Redesigning a minibinder against heat shock protein C

The target was heat shock protein C from Advenella incenata.

Target sequence: MNSWRPFCLAEQTYELTHLDKYVHTYVQPAKGDNPERKYVVEISFSLHCFTRGPESGESTKTPYAYSDAKETRIFDTRRYELSKSLKTIVEQLPMSACFHTNHSTYFSIKHINEQGVVEDYEIYFSVSKPAGRDSKLQIFVITAYPRDREYTNKPAGRRNKKINFFVILNNVLQGKATRPAP

Starting binder sequence: DEDEDDLRRRIGRLFDRVMQDFDRRWRRRGGRFSSSEEYNRAYDKMFDKFEREMDKIMNEYERRQRRKRRQQ

Predicted structure:
Amino acid sequence: MNSWRPFCLAEQTYELTHLDKYVHTYVQPAKGDNPERKYVVEISFSLHCFTRGPESGESTKTPYAYSDAKETRIFDTRRYELSKSLKTIVEQLPMSACFHTNHSTYFSIKHINEQGVVEDYEIYFSVSKPAGRDSKLQIFVITAYPRDREYTNKPAGRRNKKINFFVILNNVLQGKATRPAP
Amino acid sequence: DEDEDDLRRRIGRLFDRVMQDFDRRWRRRGGRFSSSEEYNRAYDKMFDKFEREMDKIMNEYERRQRRKRRQQ
Repeated sequence: MNSWRPFCLAEQTYELTHLDKYVHTYVQPAKGDNPERKYVVEISFSLHCFTRGPESGESTKTPYAYSDAKETRIFDTRRYELSKSLKTIVEQLPMSACFHTNHSTYFSIKHINEQGVVEDYEIYFSVSKPAGRDSKLQIFVITAYPRDREYTNKPAGRRNKKINFFVILNNVLQGKATRPAP
Repeated sequence: DEDEDDLRRRIGRLFDRVMQDFDRRWRRRGGRFSSSEEYNRAYDKMFDKFEREMDKIMNEYERRQRRKRRQQ
């Protein structure tokens, strides 16, 4: 999806342009004999970043219904408000602990807010390069789910192995599988 | 690609369903945990379940892609 139409409820408008598809350039600094590298990446966000699925028996004929071409979901103000941080989080991936999944092009991060009772944020994303000589690397945020932080006394580490974000980008450019370590 | 878009939507729905079921279960218990460590262990087990279900979805997708290549 290239752009997200605003969600409108009564007279209130919730802009979603912070989740529009855009291009970002990541800069990997020079290190030793390795020169600086730039990665031009197209970033896009799923409908799931600001909506929830309907609960069992819940009608999708609610004023909170939000549809794209393929599905209707329920606009969720809690997920919407948290989604305002997603652009910054994704641009800061080089500074983040990224974690392997069981699948070579799918990765997660856990974003932890230090402010009061603000929820931890579990982000699941893919990195790919479409066929074509001039195609850009793509990051797609599949979902971003708030974790209830009230019951943790500090952020829990993930059990999956960490991987550096620039290693992810370089492996995808080379067509190399990114594997979790045993 | 339409198949990749469908895959991503399935993964998103799976993740949300698993997380929503977890939250509903704990809300029903009044959010009563003996410790944050108990909560984190339960959350990690639920995430492991998500990964196992995702493996099934990915296997189906990969079989579909292999069939398409053979038909071309």

None of these binders was made or tested, and all structures and binding effects are predictions.

The first design combined R9→K, I11→V and D16→L in the binder's first helix with Y43→F in its second. All told, this variant was predicted to bind far more weakly than the starting binder. It could not be placed reliably on the target, so only the old contacts offered clues. R9 had formed salt bridges with target D68 and E71, I11 had rested against target Y106, Y124 and I142, and Y43 had made only glancing contact. D16 had paired with target R73 and R79 and hydrogen bonded to H48 and T143, which leucine cannot do. With the substitutions made together, none could be blamed individually, and the starting binder remained the working design.

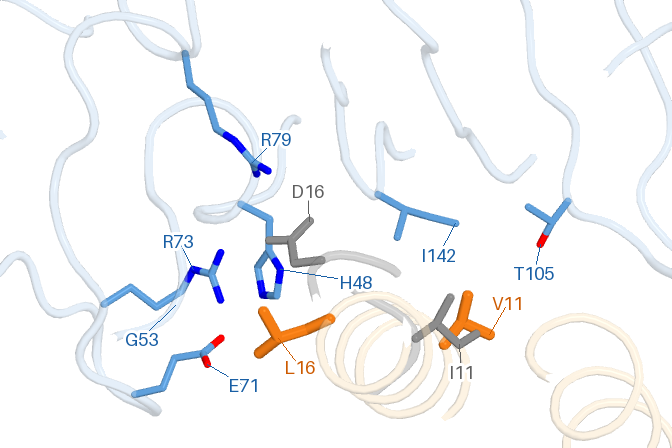
D16→L and I11→V near target H48, R73, R79 and I142, with old side chains in gray, new ones in orange and target residues in blue. Dashes in these pictures mark polar contacts in a single prediction; the discussion ignores those that don't recur across predictions.

The next design carried F15→W in the first helix, F33→I and S35→Q in the connecting loop, and Y43→Q in the second helix. Benchmarked against the working design, it ranked lower for predicted binding. Tryptophan kept F15's contacts with target T143 and Y145 but not E122, and isoleucine lost F33's hold on target Y151. Q35 gained a backbone hydrogen bond to Y151, and Q43 settled against target R147. The binder also shifted, losing several first-helix contacts, perhaps because tryptophan was too bulky. The set was dropped.

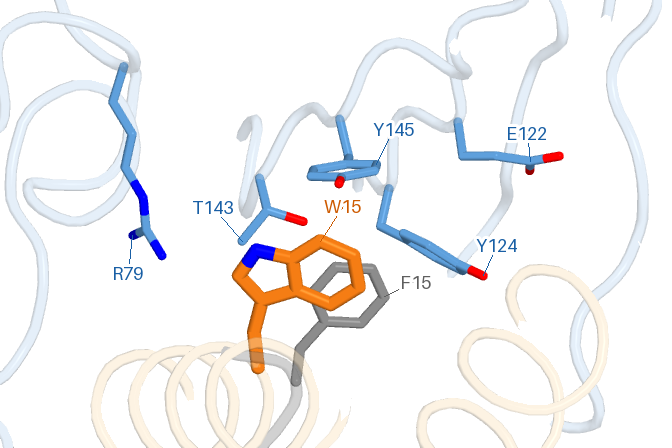
F15→W beside target E122, Y124, T143 and Y145.

S36→D, at the start of the second helix, left the binder with stronger predicted binding. Serine had grazed target Y151 and N153, whereas aspartate lay at the edge of target K154. So light a contact did not fully explain the gain. Attraction to the lysine may have helped, and aspartate also tends to stabilize the amino end of a helix. S36→D entered the working design.

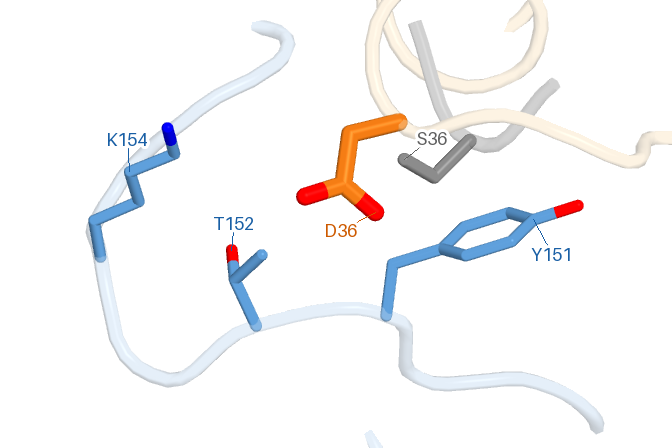
S36→D near target Y151, T152 and K154, with the old binder laid onto the new pose.

The following design tried D16→N alone. All told, it was predicted to bind far more weakly. Aspartate's salt bridges to target R73 and R79 disappeared, along with its hydrogen bonds to H48 and T143, and asparagine merely leaned on H48. Farther along the helix, binder M19 and R27 also lost contacts. Asparagine is nearly the same size as aspartate but neutral, which suggested that this arginine-lined site needed the negative charge. D16 was retained.

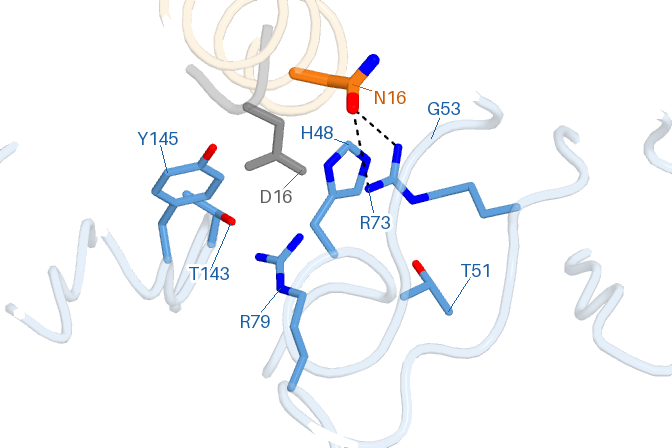
D16→N among target H48, R73, R79, T143 and Y145.

Next came S35→A in the loop. Benchmarked against the working design, it ranked about equally for predicted binding. Neither serine nor alanine touched the target consistently, so the hydroxyl apparently offered little to the interface. Binder Y43 gained contact with target A156, while binder Y39 lost contact with target Y151. The substitution was not kept.

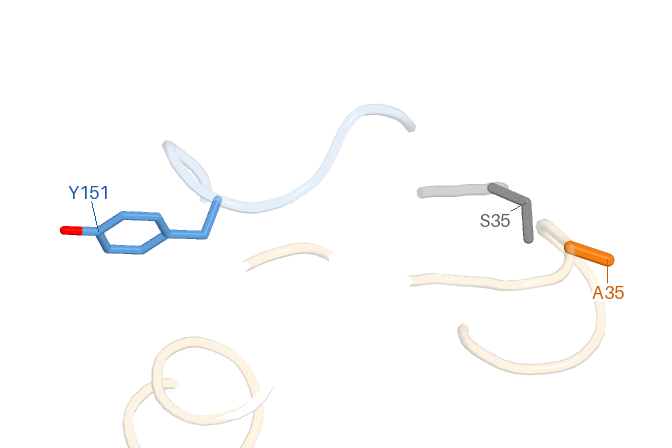
S35→A near target Y151.

D6→N, early in the first helix, left the binder's predicted affinity about the same. A salt bridge to target K70 became a hydrogen bond to the same lysine. This was the chemical change that had been so costly at position 16, but here a neutral polar partner seemed sufficient, possibly because neighboring binder D5 could still supply a charge. The working design kept D6.

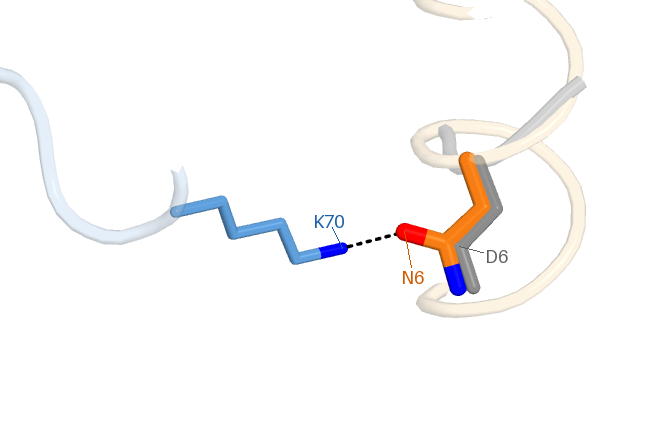
D6→N beside target K70.

Another design placed R32→F in the loop. All told, it was predicted to bind essentially no differently. Neither side chain made lasting contact with the target, which probably explained why exchanging a positive charge for an aromatic ring mattered so little. It was not carried forward.

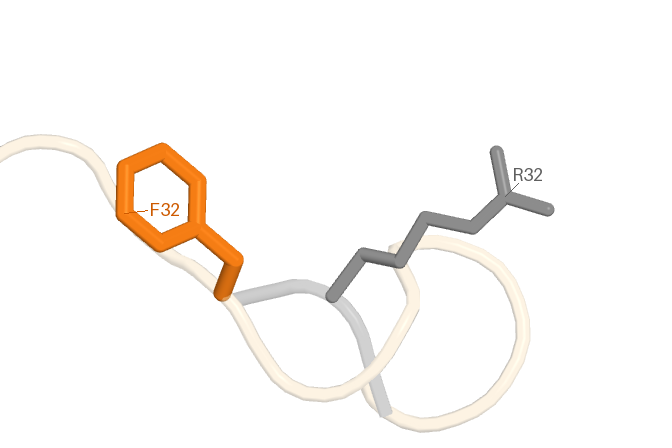
R32→F, with no target residue close enough to be drawn.

Q20→G in the first helix was then paired with E51→D in the second. Benchmarked against the working design, the pair ranked about level for predicted binding. Q20 had only skimmed target E55 and Y145, and glycine still skimmed Y145. The shorter acid at position 51 stayed against target N102 but gave up the hydrogen bond to its backbone and the contact with T101. Those interactions appeared dispensable, although opposing effects could have canceled. The working design was unchanged.

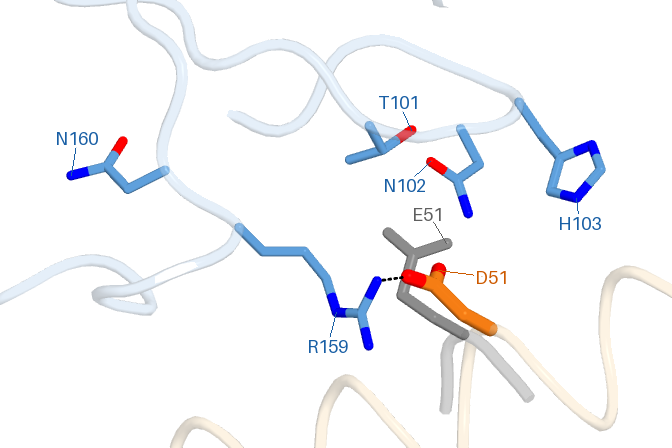
E51→D near target T101, N102 and H103.

M19→F in the first helix, together with E51→D, left the binder with stronger predicted binding. Phenylalanine met the same target residues as methionine, namely E122, Y145 and R147, and D51 again lay against target N102. A flat, rigid ring can fit well beside tyrosine and arginine, and E51→D had brought no gain in its earlier pairing. That made F19 a plausible source of the improvement, though it was never tried alone. Elsewhere, binder E2 and D36 gained contacts with target K70 and P155, respectively, while D16 lost its hydrogen bond to target H48. Both substitutions joined the working design.

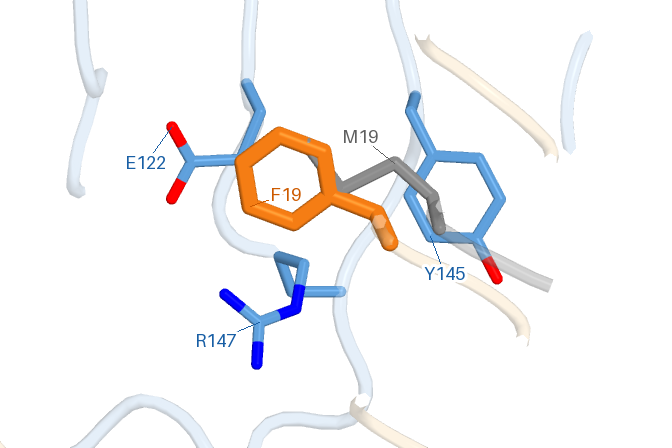
M19→F beside target E122, Y145 and R147.

The next design combined F15→Q in the first helix with N40→Y in the second. All told, it was predicted to bind more weakly. Glutamine stayed against target Y124, T143 and Y145 and added hydrogen bonds to T143 and the E122 backbone. Tyrosine traded N40's hydrogen bond to the backbone of target G157 for bonds to the backbone of K154 and A156. Meanwhile, binder I11 and R13 lost contact with target Y124 and H48, respectively, as they had in the design containing F15→W. Phenylalanine may have seated the helix better than either replacement, but neither was tried alone. The pair was discarded.

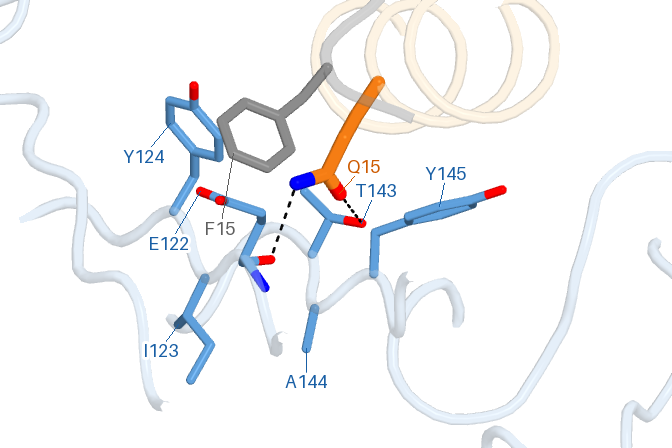
F15→Q among target E122, Y124, T143 and Y145.

E2→D, D5→N and L7→F in the first helix were then combined with N40→L. Benchmarked against the working design, this variant ranked far lower for predicted binding. No dependable binding arrangement emerged. Previously, E2 had made a backbone hydrogen bond with target K70, D5 had formed a salt bridge with it, and L7 had brushed target Y106. Asparagine removed D5's charge, and leucine could not reproduce N40's hydrogen bond to the target G157 backbone. The cause could not be narrowed down, and none was kept.

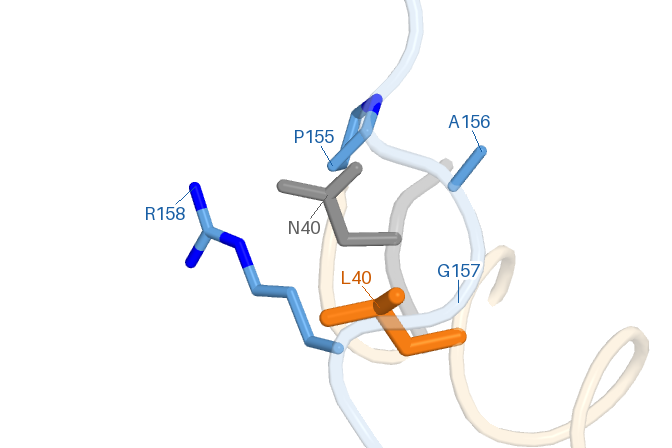
N40→L beside target P155, A156, G157 and R158.

D16→P left the binder with far weaker predicted binding. Its position on the target became uncertain. Proline removed the carboxylate that had engaged target R79 and T143, and it also lacks the backbone NH needed in the middle of a helix. Helix distortion may have added to the damage, but loss of the negative charge was common to the leucine, asparagine and proline variants. D16 stayed.

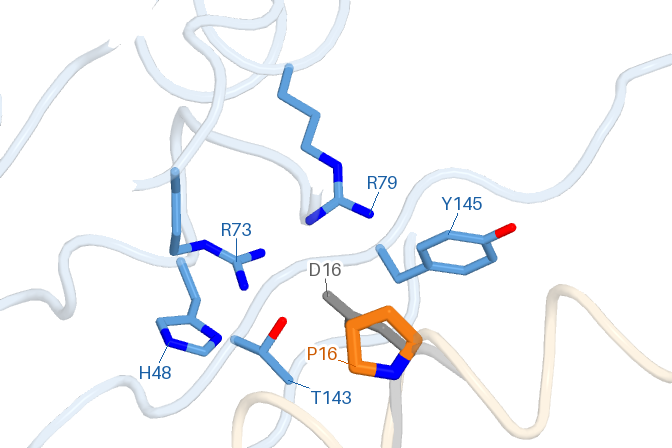
D16→P among target H48, R73, R79, T143 and Y145.

A further design carried R9→G and D23→S in the first helix, with D36→L and D51→Y in the second. All told, it was predicted to bind far more weakly. The modelled complex was too uncertain to show new contacts. In the working design, R9 had formed salt bridges with target D68 and E71, D23 with target R147, and D36 with target K154. The substitutions removed all those charges and put a bulky ring where D51 had met target N102. Lost charge pairing was a likely contributor, and the set was dropped.

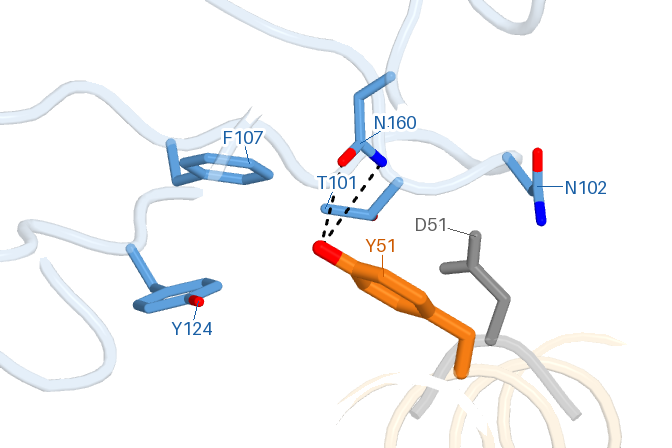
D51→Y near target T101, N102 and N160.

Next, E2→A, L7→I and D23→R in the first helix accompanied D44→E in the second. Benchmarked against the working design, this variant ranked lower for predicted binding. A2 lost the backbone hydrogen bond to target K70, while I7 remained at the fringe of target Y106. Reversing the charge at position 23 exchanged a salt bridge with target R147 for one with D148. E44 lost D44's hydrogen bond to the target R159 backbone and only grazed G157. The new contacts apparently did not repay the losses, and the working design stood.

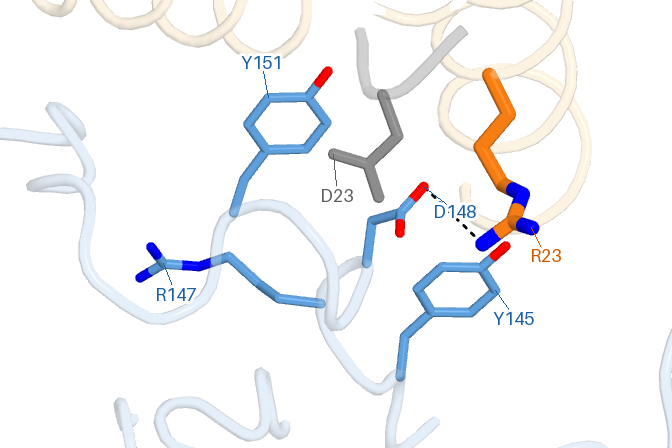
D23→R near target R147, D148 and Y151.

R8→H, G12→A and W26→Y in the first helix, with D55→S in the second, left the binder with stronger predicted binding. Histidine kept R8's contact with target F140, reached I142 and hydrogen bonded to Y106. Where glycine had scarcely met target H48, I142 and T143, alanine's methyl group nestled against them, and alanine also favors a helix. Y26 preserved the contact with target Y151, S55 preserved the hydrogen bond to target H103, and binder D16 regained its bond to target H48. The new contacts pointed toward positions 8 and 12, although neither was isolated. All four substitutions were kept.

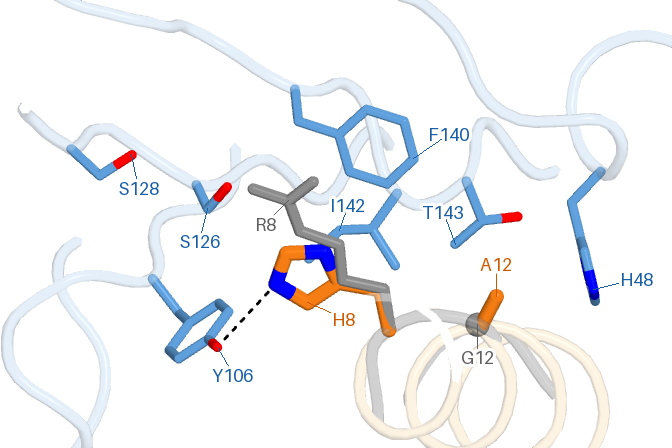
R8→H and G12→A near target H48, Y106, F140, I142 and T143.

That design was the best overall, with a confidently modelled interface and far stronger predicted binding than the start. It carried R8→H, G12→A, M19→F, W26→Y, S36→D, E51→D and D55→S.

Final binder sequence: DEDEDDLHRRIARLFDRVFQDFDRRYRRRGGRFSSDEEYNRAYDKMFDKFDREMSKIMNEYERRQRRKRRQQ

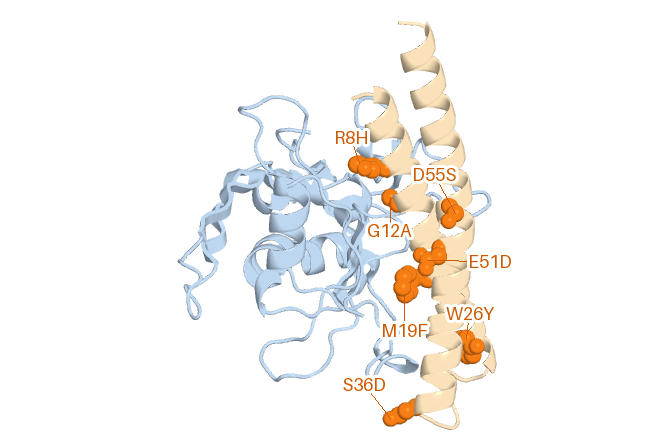
The final complex, with the target in pale blue, the binder in pale orange and side chains that differ from the start as orange spheres.

Against this target, the predictions most clearly favored aspartate at binder position 16, facing target R73, R79, H48 and T143. Around it, they favored a closely fitting, largely nonpolar helix face, with H8, I11, A12, F15 and F19 covering the target's strands around Y106, Y124, I142 and Y145. Binder F50, M54 and M58 extended that coverage over target Y124, Y106 and H103, though they were never varied. Complementary charges bordered this face, with binder R9 at target D68 and E71, D23 at target R147, and D36 at target K154. Of these, only D36 was supported by a single substitution.

Binder positions 6, 32 and 35 tolerated the single changes tried without any gain. The predictions argued against neutralizing D16 and, less directly, against replacing F15 or N40 or removing several salt bridges at once.